The target is the flagellar assembly factor FliW from Bacillota.

Target sequence: MILESSILGQLEYDEEKIITFPQGIIAFEQYKRYLLVENQDQHNPLWWLQSVDEPDLLFTVINPFVIKPDYNFELAPGDVEDLGIEKREDLVVLSIVVVPEDFKKMTANLLAPVVINARLKKGKQIILQDKNYSPKHLIIEELQQRSSGQQARPSKTPSSRQGTQTGPSKEECCHVGADPKKR

Starting binder: QREELAKKLQKKIEKRLEKKKNRKILEVENFYFPDFDSFLFIFLYEENGKKYLKFRNVRGEDGEFSKGPHV

The two are predicted to dock like this:
Amino acid sequence: MILESSILGQLEYDEEKIITFPQGIIAFEQYKRYLLVENQDQHNPLWWLQSVDEPDLLFTVINPFVIKPDYNFELAPGDVEDLGIEKREDLVVLSIVVVPEDFKKMTANLLAPVVINARLKKGKQIILQDKNYSPKHLIIEELQQRSSGQQARPSKTPSSRQGTQTGPSKEECCHVGADPKKR
Amino acid sequence: QREELAKKLQKKIEKRLEKKKNRKILEVENFYFPDFDSFLFIFLYEENGKKYLKFRNVRGEDGEFSKGPHV
Repeated sequence: MILESSILGQLEYDEEKIITFPQGIIAFEQYKRYLLVENQDQHNPLWWLQSVDEPDLLFTVINPFVIKPDYNFELAPGDVEDLGIEKREDLVVLSIVVVPEDFKKMTANLLAPVVINARLKKGKQIILQDKNYSPKHLIIEELQQRSSGQQARPSKTPSSRQGTQTGPSKEECCHVGADPKKR
Repeated sequence: QREELAKKLQKKIEKRLEKKKNRKILEVENFYFPDFDSFLFIFLYEENGKKYLKFRNVRGEDGEFSKGPHV
């Protein structure tokens, strides 16, 4: 299947890589279907969550556990049920990043993480009740420390089940055509 | 070494979670992040017939060791 992303260009993907958000994402609740697109630059920890149904809609995302080492939260039973979590699951946790014109002011929303059940391809954005987490957590210092770029690697799984963004020189995964601009 | 540390941290977190009498841990998974020398633990637990999922990211040296803040 082919998707025309306004930012990333043409993306080829298998239907099995589509992640469904039954409740959508805050401010964009009508859009339910997304691809998680990996950055071709392995030193860049920023990935994309691209709407399948709206070519102009994508979110820049990052694994919050590599920018906030004491990040803790809990899913209530309603969230566990909505994600279909019954046993050990292959989970992905993401924070939405806002990239302004001054990139030093990049922020991650640690108050409202996105959780994905990679086995079921089902996701939900969770609003945490812990007021110590900021919706606009500055991340430039952590990004500069990481100069070698790295997504979280669970002992076995979740990132390898997500949509893979490959540059023009790669295989039949999603194509990556553009940098994140602003979002 | 690192696996042994992960098991110690996991047991401490499990003991805290199970201090509430009607709570049962069903499954646990952990991941290691080299950049911060930290472990992410994911606990699936049941309390009063309902399932909860807890994410706990803990630095290896700052875990529940007796090395807490010195007074």

All structures and effects described here are predicted by computation, and none has been checked by experiment.

## Position 55

The binder's Phe55, on its third strand, rests against the target's Phe65, Phe73, Leu75, Leu91 and Val93 and pairs its backbone with Phe73. Phe55Gln scores far below the starting design, which remains the working design. No reliable binding mode emerges, probably because a polar amide is a poor substitute for a ring among hydrophobic side chains.

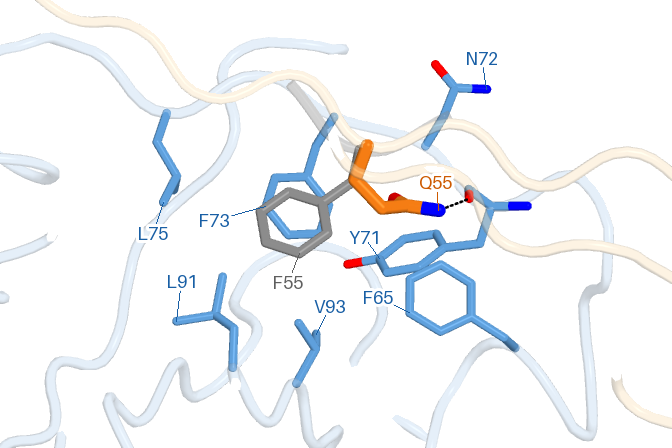
Phe55Gln near the target's Phe65, Phe73 and Leu75, with the old side chain gray, the new one orange and target residues blue. Only one of the repeated predictions is pictured each time, with dashes for its possible hydrogen bonds; the text counts only contacts that most of the models share.

## Positions 30 and 57

Asn30Asp/Asn57Val alters one binder residue with no steady contact and another, Asn57, that hydrogen-bonds to the backbone of the target's Phe65, Pro69 and Tyr71. The variant comes out far behind in the prediction, its placement uncertain. Valine's side chain cannot form hydrogen bonds, a plausible cause, though Asp30 may contribute.

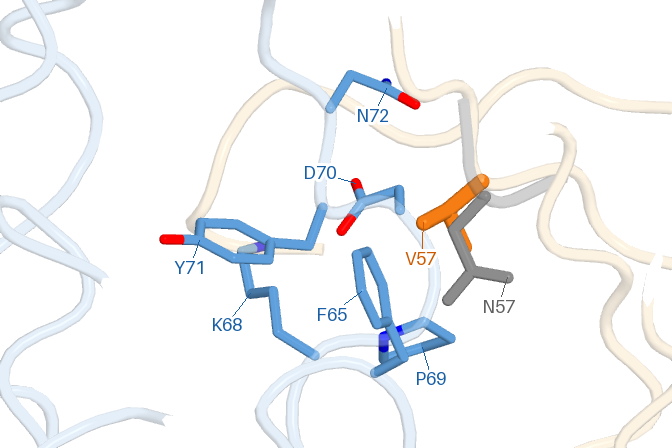
Asn57Val, overlaid on the earlier pose, beside the target's Phe65, Pro69 and Tyr71.

## Positions 29, 30, 31 and 59

In Glu29Tyr/Asn30Ser/Phe31Val/Arg59Tyr, the replaced Glu29 lies against the target's Arg88 and Arg59 against its Pro69; the other two have no steady partner. This is a far poorer predicted binder, without a dependable pose. Removing an acid beside arginine may hurt, but the substitutions cannot be separated.

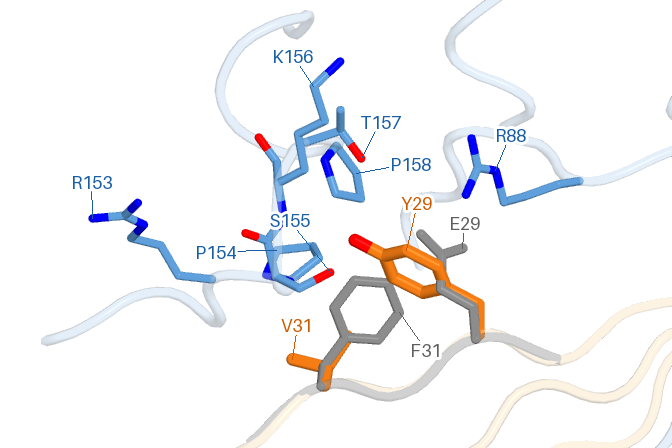
Glu29Tyr and Phe31Val, overlaid on the earlier pose, with the target's Arg88 and Arg153 through Pro158.

## Positions 31 and 35

Phe31Tyr/Asp35Glu changes the binder's Phe31, which lacks a steady contact, and its loop residue Asp35, salt-bridged to the target's Arg146. The pair ranks better and enters the working design. Tyr31 grazes the target's Glu89, while Glu35 lies against Val66 and Arg146. The longer acid may help by reaching both, although neither substitution is tested alone.

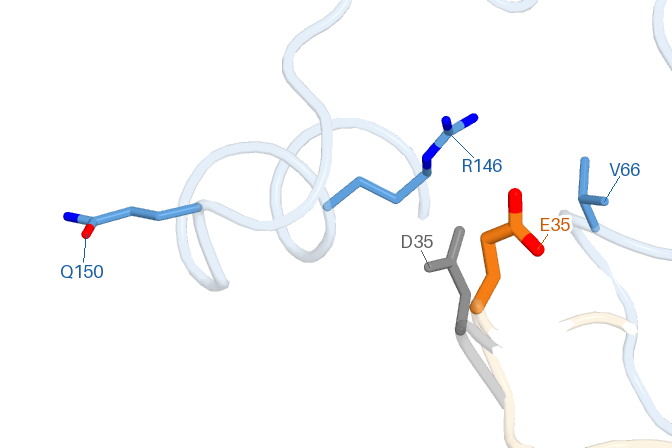
Asp35Glu with the target's Val66, Arg146 and Gln150.

## Positions 35 and 40

Glu35Arg/Leu40Glu replaces that acid along with the binder's Leu40, which touches the target's Phe65. The combination is predicted to diminish binding sharply, and no convincing complex forms. Either change could be responsible: one would set a positive charge beside the target's Arg146, the other a negative charge against an aromatic ring.

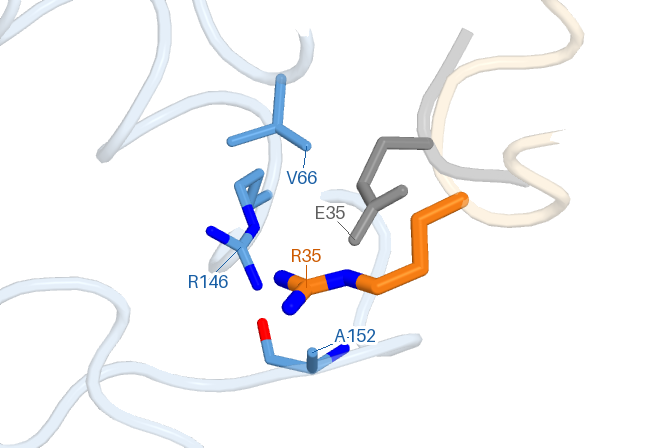
Glu35Arg, overlaid on the earlier pose, near the target's Val66 and Arg146.

## Positions 27 and 57

Glu27Gln/Asn57Phe removes the binder's Glu27, salt-bridged to the target's Arg88, and the Asn57 amide that meets the target backbone at Phe65 and Pro69. It ranks far worse than the working design. The pose is unresolved, but both sites give up polar chemistry that seems suited to their partners.

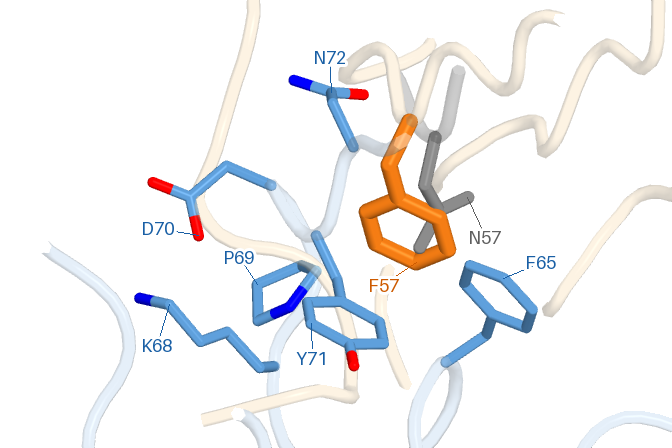
Asn57Phe, overlaid on the earlier pose, beside the target's Phe65, Pro69 and Asn72.

## Positions 27 and 51

Glu27Arg/Lys51Thr reverses the charge facing the target's Arg88 and shortens the binder's Lys51, which only brushes the target's Ala76, Pro77 and Val80. The variant scores far below the working design and finds no trustworthy placement. Repulsion between arginines is a reasonable explanation, though Thr51 may share the cost.

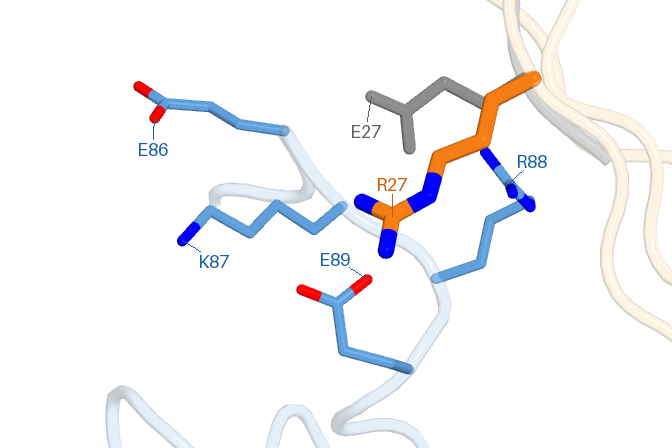
Glu27Arg, overlaid on the earlier pose, near the target's Lys87 and Arg88.

## Position 27

Glu27Gln alone keeps the shape of the side chain paired with the target's Arg88 but removes its charge. It comes out behind in the prediction. Gln27 still touches Arg88, without the salt bridge, and the target's Leu91 trades contact with the binder's Phe55 for Leu53. The charge therefore appears useful. The setback is smaller than with Glu27Gln/Asn57Phe, suggesting that Phe57 carries its own penalty.

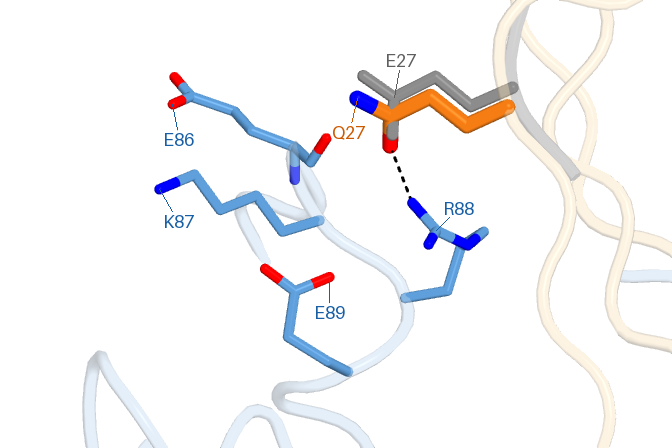
Glu27Gln with the target's Glu86, Lys87, Arg88 and Glu89.

## Positions 27, 40, 42 and 50

Glu27Asp/Leu40Ser/Ile42Phe/Lys50Met alters the binder residues touching the target's Arg88 (Glu27), Phe65 (Leu40) and Pro77 (Lys50), plus Ile42, which has no steady contact. The result is a much poorer predicted binder whose position cannot be trusted. A shorter acid might miss Arg88, and serine would cover less of Phe65, but neither effect is isolated.

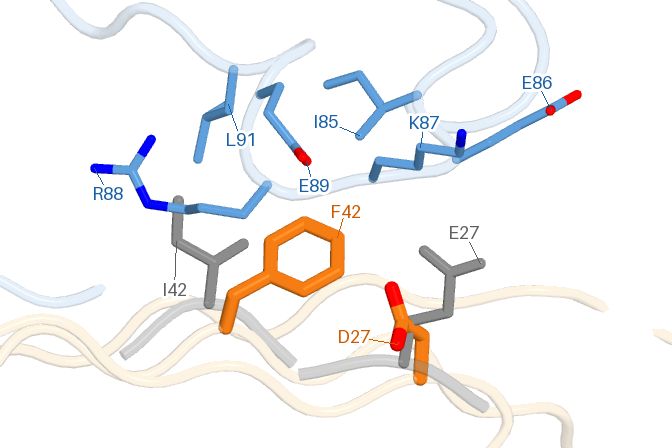
Glu27Asp and Ile42Phe near the target's Lys87, Arg88 and Leu91.

## Position 57

Asn57Gln lengthens by one methylene the binder amide that hydrogen-bonds to the target backbone at Phe65 and Pro69. It is predicted to boost binding and joins the working design. Gln57 bonds to the backbone of the target's Lys68 and Pro69 while still resting on Phe65, and the binder's Phe36 gains contact with Lys68. The extra reach probably seats the amide better against this loop.

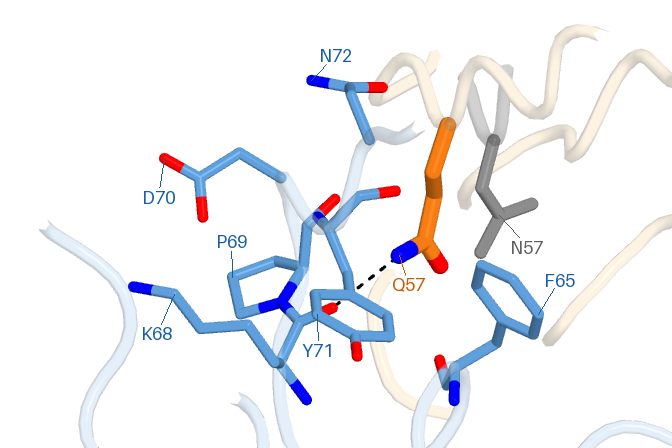
Asn57Gln with the target's Phe65, Lys68 and Pro69.

## Position 57 again

Gln57Trp puts an indole in place of the amide bonded to the target's Lys68 and Pro69. The prediction leaves it far behind, with no credible pose. As valine and phenylalanine hinted, this site seems to need a slender hydrogen-bonding group more than hydrophobic surface.

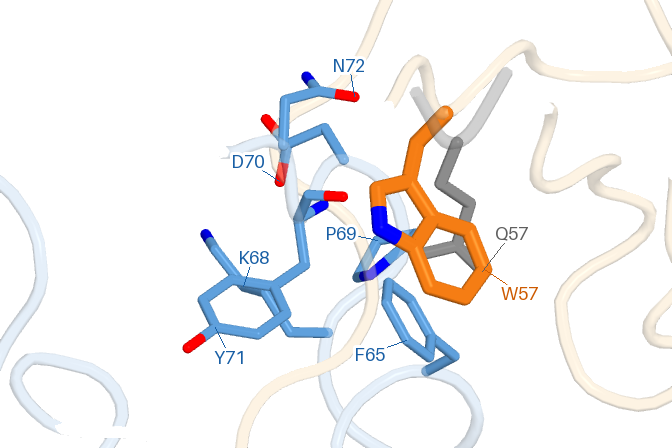
Gln57Trp, overlaid on the earlier pose, near the target's Phe65, Lys68 and Pro69.

## Positions 35, 52, 53 and 57

Glu35Pro/Tyr52Arg/Leu53Ile/Gln57Leu touches several parts of the interface. In the working design, Glu35 is now modelled in a salt bridge with the target's Arg146, Tyr52 lies on its Glu74 and Pro77, Leu53 pairs with its Leu75, and Gln57 bonds to its loop backbone. The variant ranks far worse and cannot be placed with confidence. Losing both the acid and the amide fits earlier results, but leaves the other two substitutions unjudged.

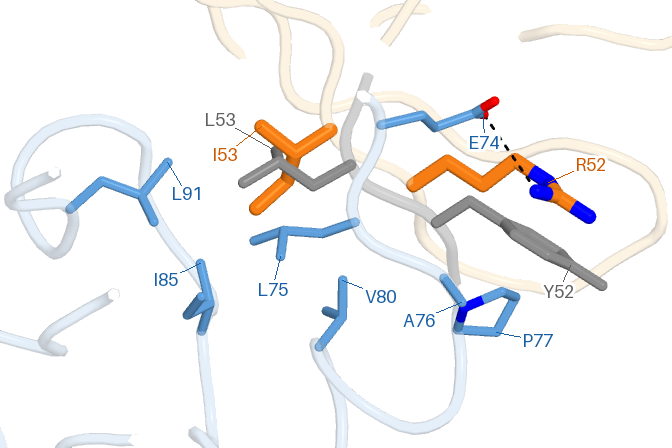
Leu53Ile and Tyr52Arg with the target's Glu74, Leu75 and Pro77.

## Positions 31, 45, 57 and 59

Tyr31Leu/Tyr45Phe/Gln57Asn/Arg59Pro replaces the binder's Tyr45, hydrogen-bonded to the target's Glu74; Gln57 and Arg59, both touching its Pro69; and Tyr31, which has no lasting contact. It scores far below the working design. Phe45 still meets Glu74 but cannot hydrogen-bond, Asn57 keeps only the bond to Pro69, and Pro59 loses contact. The binder's Phe36 also leaves the target's Lys68. These losses together probably outweigh new packing elsewhere, such as the binder's Leu53 on the target's Leu91.

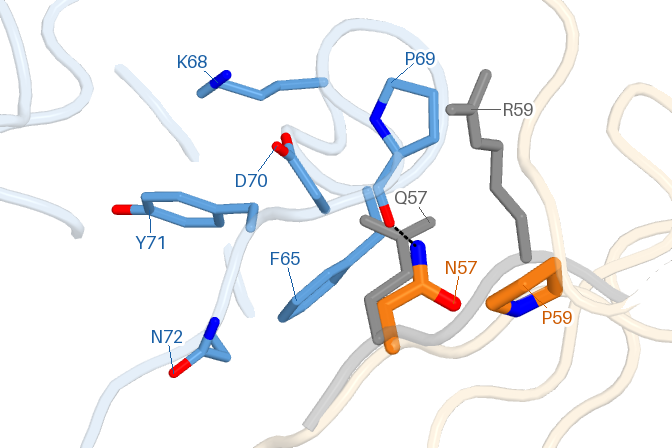
Gln57Asn and Arg59Pro beside the target's Lys68, Pro69 and Asn72.

## Positions 29, 35, 36 and 53

Glu29Ile/Glu35Lys/Phe36Tyr/Leu53Ala removes the acids salt-bridged to the target's Arg88 and Arg146. It also changes the binder's Phe36, which spans the target's Val66 through Pro69, and Leu53, which lies on its Leu75. These substitutions are predicted to diminish binding greatly. The binder shifts, both salt bridges vanish, and Tyr36 retains only Val66, although Ala53 preserves the backbone pairing. Contacts with the target's Glu86 and Lys87 also go, so the cost is probably spread over several sites.

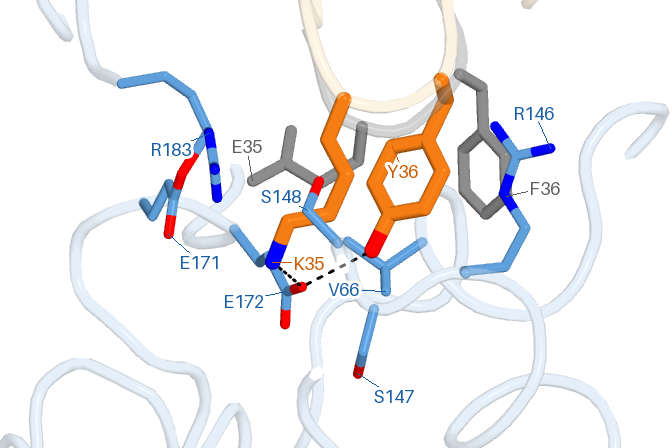
Phe36Tyr and Glu35Lys near the target's Val66 and Arg146, with the old binder overlaid on the new pose.

## Positions 1, 30, 32 and 33

Of the binder residues changed in Gln1Asn/Asn30Arg/Tyr32Trp/Phe33Tyr, only Phe33 has steady partners, the target's Phe65 and Val66. The variant is a better predicted binder and becomes the working design. Tyr33 keeps both contacts, Arg30 and Trp32 graze the target's Lys182, and Asn1 has no steady contact. Such small differences do not explain the gain.

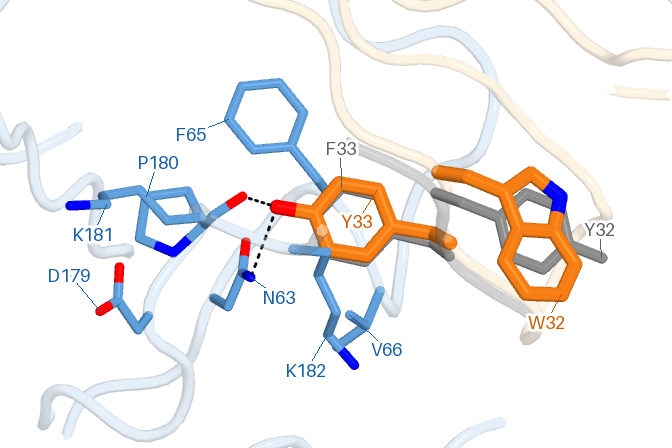
Phe33Tyr and Tyr32Trp with the target's Phe65, Val66 and Lys182.

## The resulting design

The best design overall carries Gln1Asn/Asn30Arg/Phe31Tyr/Tyr32Trp/Phe33Tyr/Asp35Glu/Asn57Gln. It ranks far better than the start, with a confidently predicted interface.

Final binder: NREELAKKLQKKIEKRLEKKKNRKILEVERYWYPEFDSFLFIFLYEENGKKYLKFRQVRGEDGEFSKGPHV

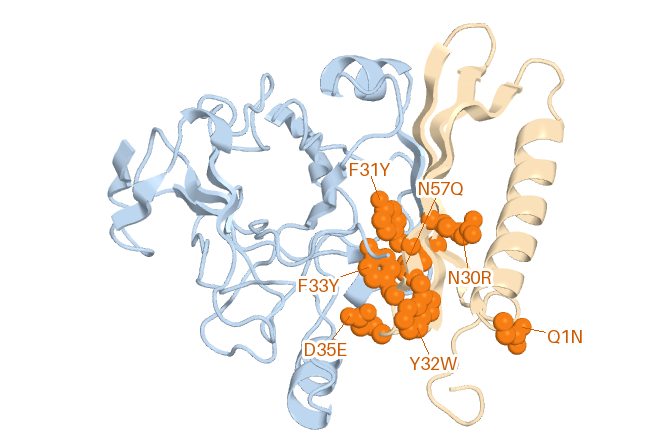
The final complex, with the target pale blue, the binder pale orange and side chains that differ from the start as orange spheres.

The predictions favor a binder strand that pairs with the target's Phe73 and Leu75 and sets Phe55 into the hydrophobic patch they form with Phe65, Leu91 and Val93. They favor glutamine at binder position 57, bonding to the target's loop backbone, and glutamate at 27, facing its Arg88. Single substitutions support these three side-chain choices.

With less direct evidence, they favor glutamates at binder positions 29 and 35 for the target's Arg88 and Arg146, Tyr45 for its Glu74, and aromatic or hydrophobic residues at 33, 36, 40 and 53 to cover its Phe65, Val66 and Leu75. They argue against a polar side chain at 55, a hydrophobic or bulky one at 57, and neutral or positive replacements for the acids facing the target's arginines.